Designing a nanobody against a DUF503 domain-containing protein

A site where a strand runs beside a helix poses a mixed chemical problem. The strand's edge offers backbone groups that need hydrogen-bond partners, while the side chains around it range from aromatic to charged. The target here, a DUF503 domain-containing protein from a Myxococcales bacterium, presents such a site to a nanobody. All structures and binding effects below are computed, not measured.

Target sequence: MFVGVCRVDLGLHDNFSLKGKRSVVKRLIHRCRNRFNLAMNEVADNDNLTHAVIGFSVVGNDRAFVNSCINKIVDFIEIEAEGTLEHFTFEIENY

Starting nanobody: DVQLVESGGGLVNPGGSLRLSCAASGRISSTYDVGWFRQAPGKEREFVVAILPSGLTADAVSLEGRFTISRDNAKNTVYLQINSLRPEDTAVYYCASIERESSRIGLYPGDFDYWGQGTLVTVSS

Modelled complex:
Amino acid sequence: MFVGVCRVDLGLHDNFSLKGKRSVVKRLIHRCRNRFNLAMNEVADNDNLTHAVIGFSVVGNDRAFVNSCINKIVDFIEIEAEGTLEHFTFEIENY
Amino acid sequence: DVQLVESGGGLVNPGGSLRLSCAASGRISSTYDVGWFRQAPGKEREFVVAILPSGLTADAVSLEGRFTISRDNAKNTVYLQINSLRPEDTAVYYCASIERESSRIGLYPGDFDYWGQGTLVTVSS
């Protein structure tokens, strides 16, 4: 059983309020949950107006499959986010 | 077609820092992914960090953000800053590149076409 974890750093440089940030992050998470079989939430920097940290995880029976899922999810985030995807960090472990 | 030369490796004390350079003698255009991999004795080559043409960076969770990649397009050079060095970071560090296709992020050694010869980093214990 392989588990992939990913942490995504989203830049929100045009955002001026916490309400605006929460709306952008919520829409992105909703879109990702609708498209992919993943667990996903905001996990850090909740009070930072211009930066969001979003975590997600996926599970599969094959490392290459889990890696492909991470790539597809990251590509989708890069296109659909109302901000700039600046960095991501990931790991795929066998359990 | 593209030749990559790593430099900056050496012997360092635990907690120290190094900056590795990857100079390209062929053109690394704005369409190339550049990554750093490492191979410790008796281990498989593992992903460390990468930078995409867009400036998007990726790293491995196990490295705890101690590894930072940057690119200087004017010098056709990519850098790896390694901080808070530990004995387990002892490895040969390789620079690698591939011309990016829009839907792919290189996470495995097999995803990369061009490789340097490597530079040895030794952290004393």

Numbering is sequential along each chain, not by an antibody scheme. At the start, the binder's CDR2 and adjoining framework pair with target strand residues E86 to F90, while CDR3 reaches toward the helix bearing target N67. Substitutions always refer to the binder, and the starting design is the first running best.

Trial 1. The D59N/Y108W variant is predicted to engage the target about as strongly as the running best, which stays. N59 keeps the backbone pairing with target F88 and F90 but loses the hydrogen bonds to H87 and T89. W108 rests on target R63 and N67, as tyrosine did. A new salt bridge from binder E64 to target R7 may offset the losses.

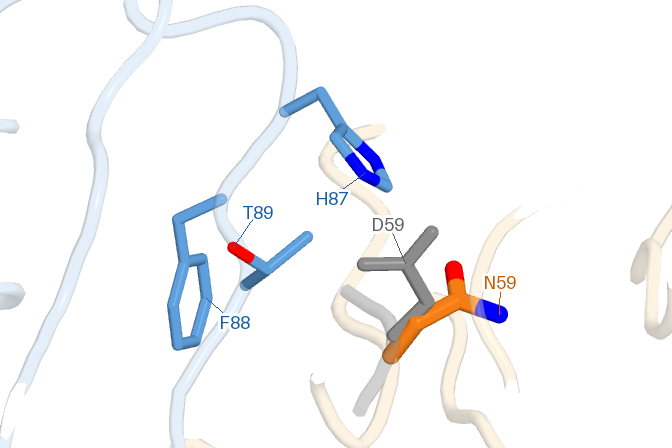
D59N beside target H87, F88 and T89, with the old side chain gray, the new one orange and target residues blue. The close-ups each come from a single predicted structure, whose polar contacts are dashed; the text follows the consensus of the predictions, so the two can differ.

Trial 2. The R100L/S103D form is predicted to perform worse than the running best. The original CDR3 residues only graze target E78 and D75. The variant has no reliable pose, but removing a positive charge and adding a negative one near these acids is plausibly unfavorable.

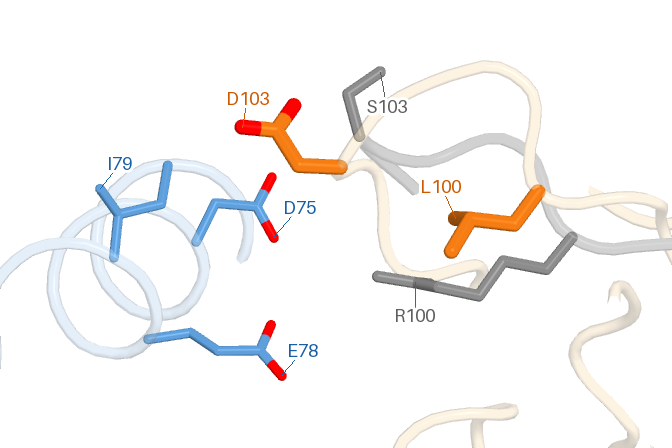
S103D and R100L with target D75, E78 and I79.

Trial 3. The binder bearing G55L and D59Y is expected to stick less well than the running best. G55 lies at the fringe of target E86, whereas D59 hydrogen-bonds to target H87 and T89. No dependable pose emerges, so either added bulk or lost hydrogen bonds could be responsible.

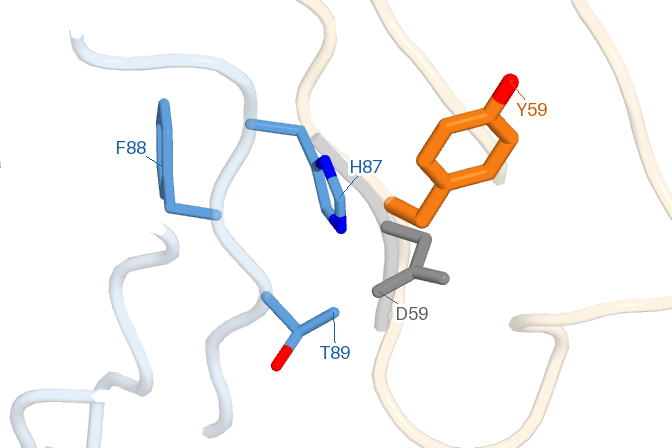
D59Y with target H87, F88 and T89.

Trial 4. The I105M/L107T variant, set against the running best, is a stronger predicted binder, and both substitutions are carried forward. Position 105 trades packing on target F88 for a backbone hydrogen bond to N71. T107 keeps leucine's contact with target F90 and hydrogen-bonds to N67, where leucine only packed. Polar partners may suit these helix amides, though neither substitution is isolated.

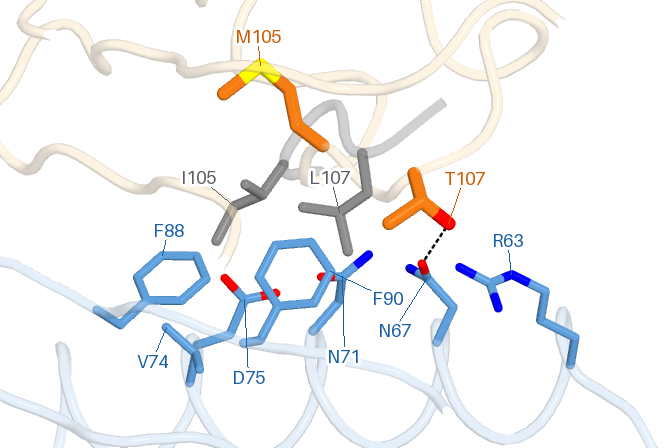
L107T and I105M with target N67, N71, F88 and F90.

Trial 5. The L56Q variant is predicted to engage the target far less strongly than the running best. Leucine lies against target L85 through F88, and glutamine yields no reliable pose. A polar amide is probably a poor cover for the hydrocarbon of L85 and F88.

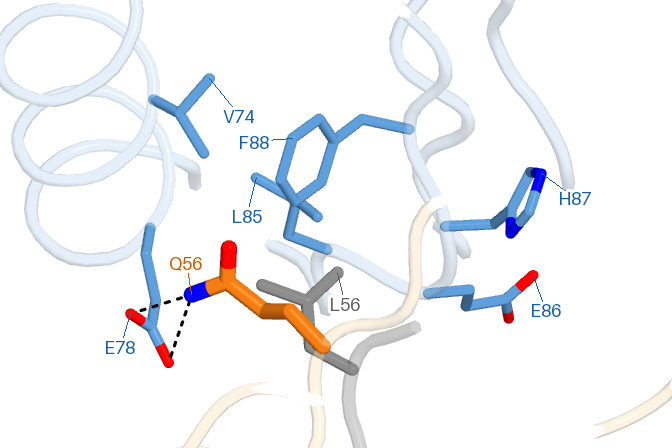
L56Q with target L85, E86, H87 and F88.

Trial 6. The T57S form performs far worse than the running best in the prediction. T57 pairs its backbone with target E86 and F88 and hydrogen-bonds to H87. Serine retains a hydroxyl yet gives no convincing pose, suggesting that threonine's branching helps hold the extended shape needed for strand pairing.

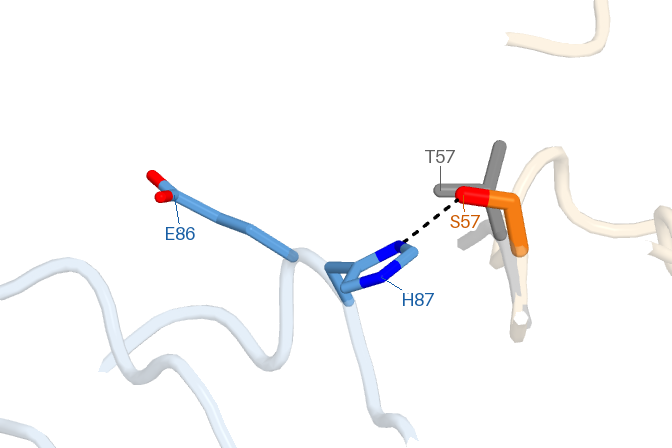
T57S with target E86 and H87.

Trial 7. The binder bearing T107I is expected to stick far less well than the running best, and its pose is uncertain. Isoleucine lacks the hydroxyl that suits target N67. Since leucine was accommodated here earlier, isoleucine's particular shape may also fit poorly beside target F90.

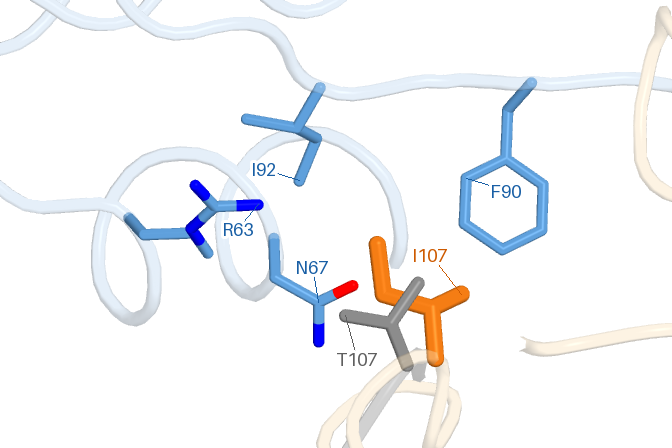
T107I with target R63, N67, F90 and I92.

Trial 8. The L56H/D59N variant is a far weaker predicted binder than the running best and has no settled pose. D59N was tolerated alongside Y108W, so suspicion falls on the polar histidine, which replaces leucine against target L85 and F88.

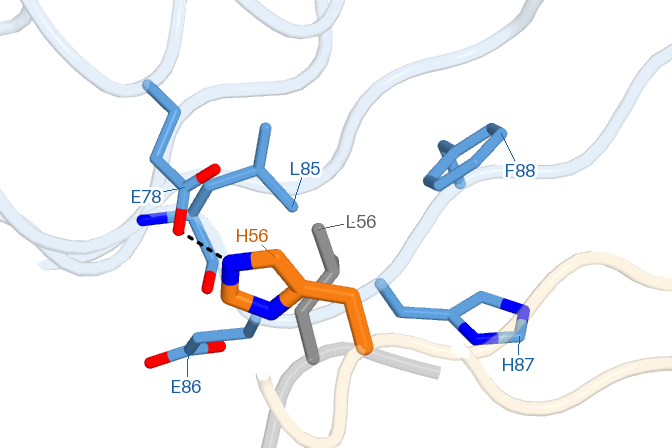
L56H with target E78 and L85 through F88.

Trial 9. The L56V/D59Y variant is modelled to engage the target less strongly than the running best. V56 still touches target L85 and F88, but not E86 or H87. Y59 keeps only its backbone pairing, and binder T57 and V61 lose hydrogen bonds to target H87 and T89, respectively. The strand remains paired, apparently with less polar support.

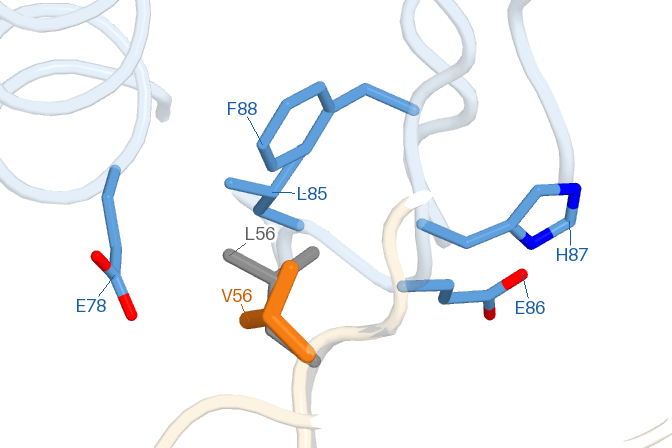
L56V with target E78 and L85 through F88.

Trial 10. The A58D/R104Y form is predicted to perform far worse than the running best, with no trustworthy pose. A58 sits against target F88, where a carboxylate would probably be costly to bury. R104 only brushes target D75, although losing its charge could contribute.

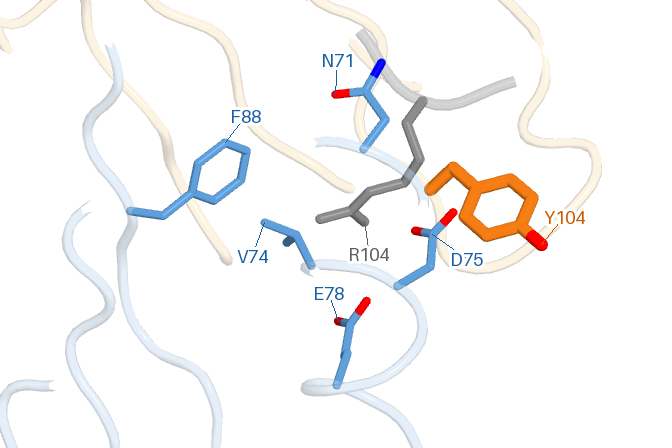
R104Y, with the variant laid onto the earlier design's pose, near target N71, D75 and E78.

Trial 11. The binder bearing L56I and R104L is expected to stick less well than the running best. I56 keeps target L85 and F88 and exchanges E86 and H87 for E78. Position 104 goes from slight contact with target D75 to slight contact with N71. These shifts do not reveal which substitution is costly.

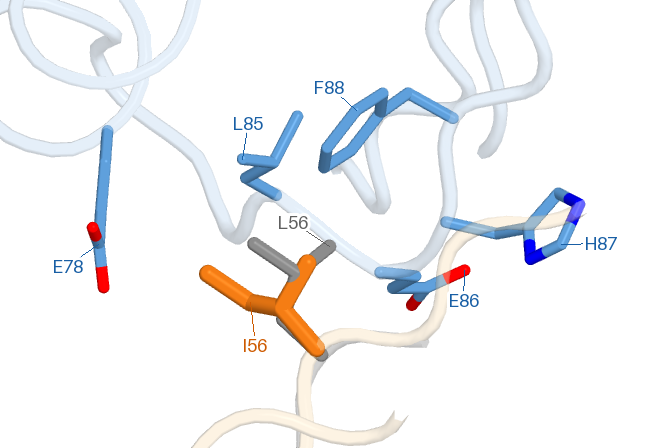
L56I with target E78 and L85 through F88.

Trial 12. The A58L/T107Y variant is a far weaker predicted binder than the running best. Both substitutions enlarge small residues, one against target F88 and the other against N67 and F90. Crowding is a reasonable inference, but there is no reliable pose to confirm it.

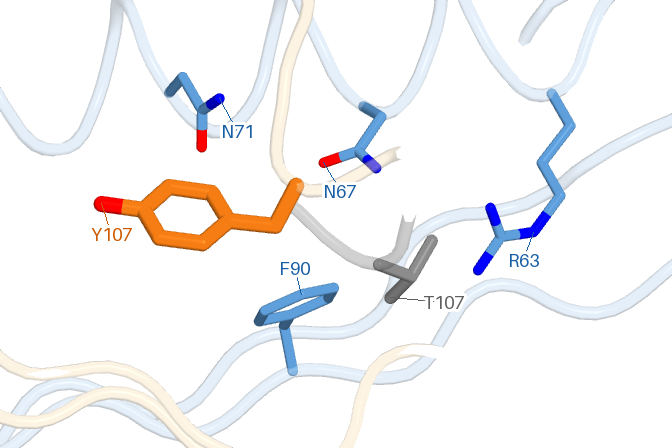
T107Y with target R63, N67, N71 and F90.

Trial 13. The L56Q/A58W variant is computed to engage the target far less strongly than the running best, again without a credible pose. L56Q was already damaging alone, so this says little about tryptophan in place of the alanine on target F88.

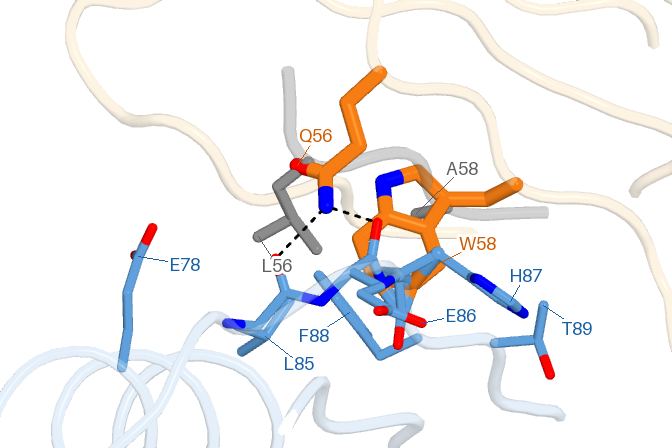
L56Q and A58W with target E78 and L85 through T89.

Trial 14. The M105H/Y108D form is predicted to perform better than the running best, and both substitutions are kept. H105 packs on target N71, replacing a backbone hydrogen bond. Position 108 gives up target A64 and only skims N67, while binder T107 gains contact with target F88. The benefit may come from CDR3 settling differently.

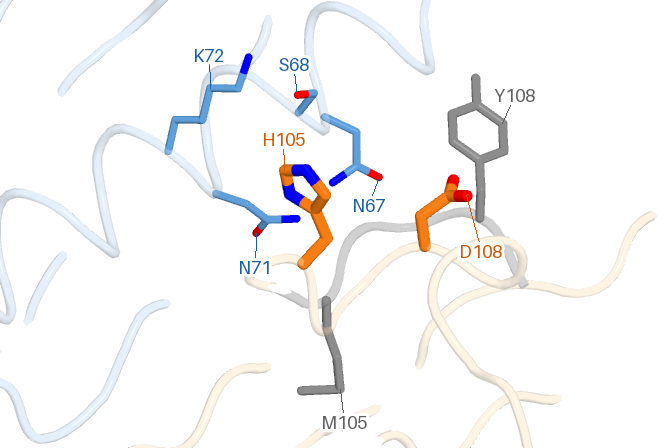
M105H and Y108D, with the old binder laid onto the new pose, near target N67, S68, N71 and K72.

Trial 15. The binder bearing P53A is expected to stick better than the running best and replaces it. Neither residue makes steady target contact, yet binder T107 gains a backbone hydrogen bond to target N71. The effect appears indirect, perhaps because removing proline lets the loops adjust.

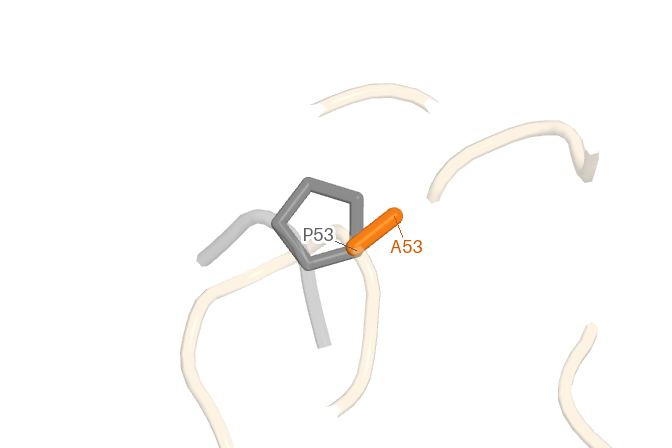
P53A, with no target residue close enough to be drawn.

Trial 16. The L56I variant is a stronger predicted binder than the running best and is carried forward. As in trial 11, isoleucine contacts target E78, L85 and F88, releasing E86 and H87. Its shape may better span strand and helix. The earlier loss could therefore reflect R104L or the different background.

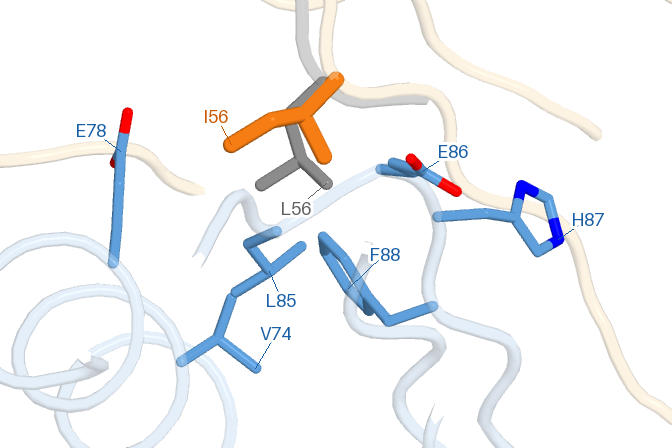
L56I with target V74, E78, L85 and F88.

Trial 17. The L52I/S103E variant is predicted to engage the target far less strongly than the running best. Position 52 loses its faint contact with target F88, and position 103 makes no steady contact before or after. Binder T107 loses its hydrogen bonds to target N71 and its packing on F88, suggesting that CDR3 is displaced.

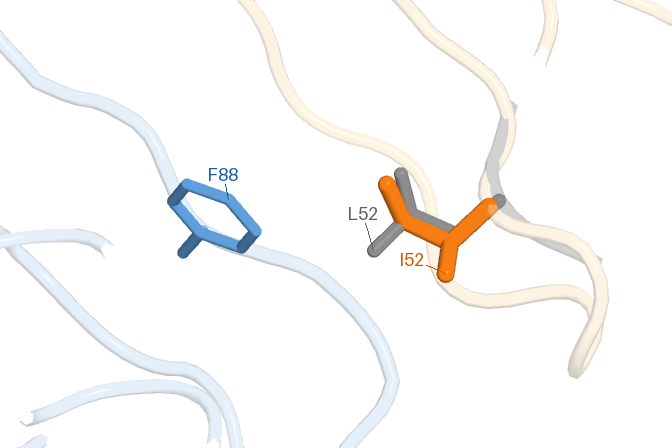
L52I with target F88.

Trial 18. The L52F/H105I form is predicted to perform better than the running best and succeeds it. F52 packs on target F88, which leucine hardly reached. Histidine by now only grazes target N71 and D75, whereas the restored I105 packs on N71, V74, D75 and F88 and makes a backbone hydrogen bond to D75. Together they plausibly bury more hydrophobic surface, outweighing a lost hydrogen bond from binder S54 to target E78.

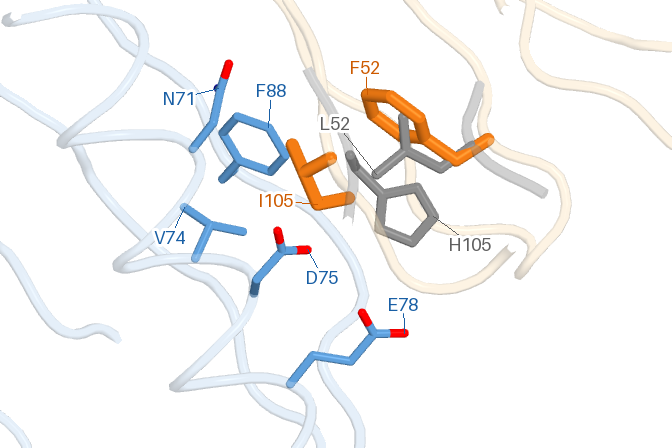
H105I and L52F with target N71, V74, D75 and F88.

Trial 19. The binder bearing I56F is expected to stick less well than the running best. F56 retains isoleucine's partners and adds target E86, and binder S54 regains its hydrogen bond to target E78. The contacts do not explain the decline, though the ring may fit less comfortably.

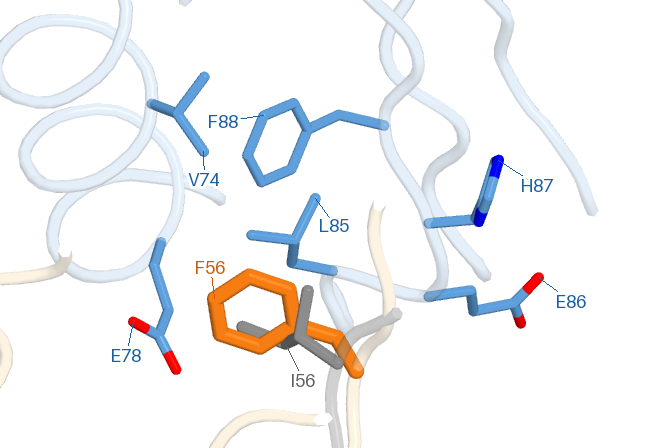
I56F with target E78, L85, E86 and F88.

The overall best is the design from trial 18, which differs from the start by L52F, P53A, L56I, L107T and Y108D. It is predicted to bind far better than the start, with a confidently modelled interface.

Final nanobody: DVQLVESGGGLVNPGGSLRLSCAASGRISSTYDVGWFRQAPGKEREFVVAIFASGITADAVSLEGRFTISRDNAKNTVYLQINSLRPEDTAVYYCASIERESSRIGTDPGDFDYWGQGTLVTVSS

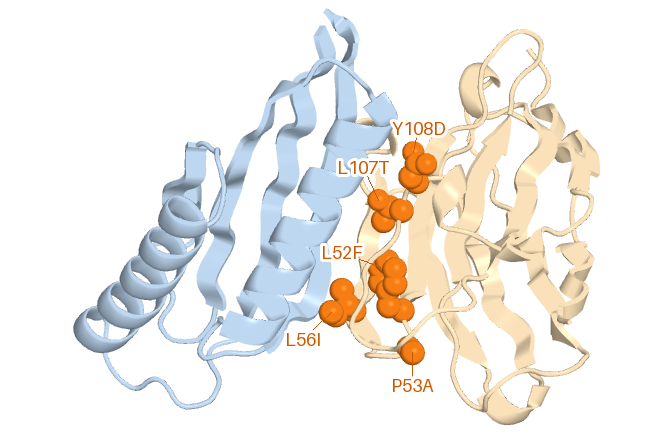
The final complex, with the target pale blue, the binder pale orange and side chains that differ from the start as orange spheres.

For this target, the predictions favor backbone pairing with its E86, F88 and F90 through binder T57, D59 and V61, reinforced by hydrogen bonds from the binder's threonine and aspartate to target H87 and T89. They favor hydrophobic cover around target F88: phenylalanine at binder position 52, isoleucine at 56 and 105, and a small alanine at 58. Binder F47 covers target F90, while T107 touches both rings and hydrogen-bonds to target N67 and N71. Alanine is preferred to proline at binder position 53.

In the binder, the predictions argue against glutamine or phenylalanine at 56, serine at 57 and isoleucine at 107. With less certainty, because these were tested only in pairs, they also discourage histidine at 56, bulk or charge at 58, tyrosine at 59 or 107, acids at 103, and loss of the arginines at 100 and 104.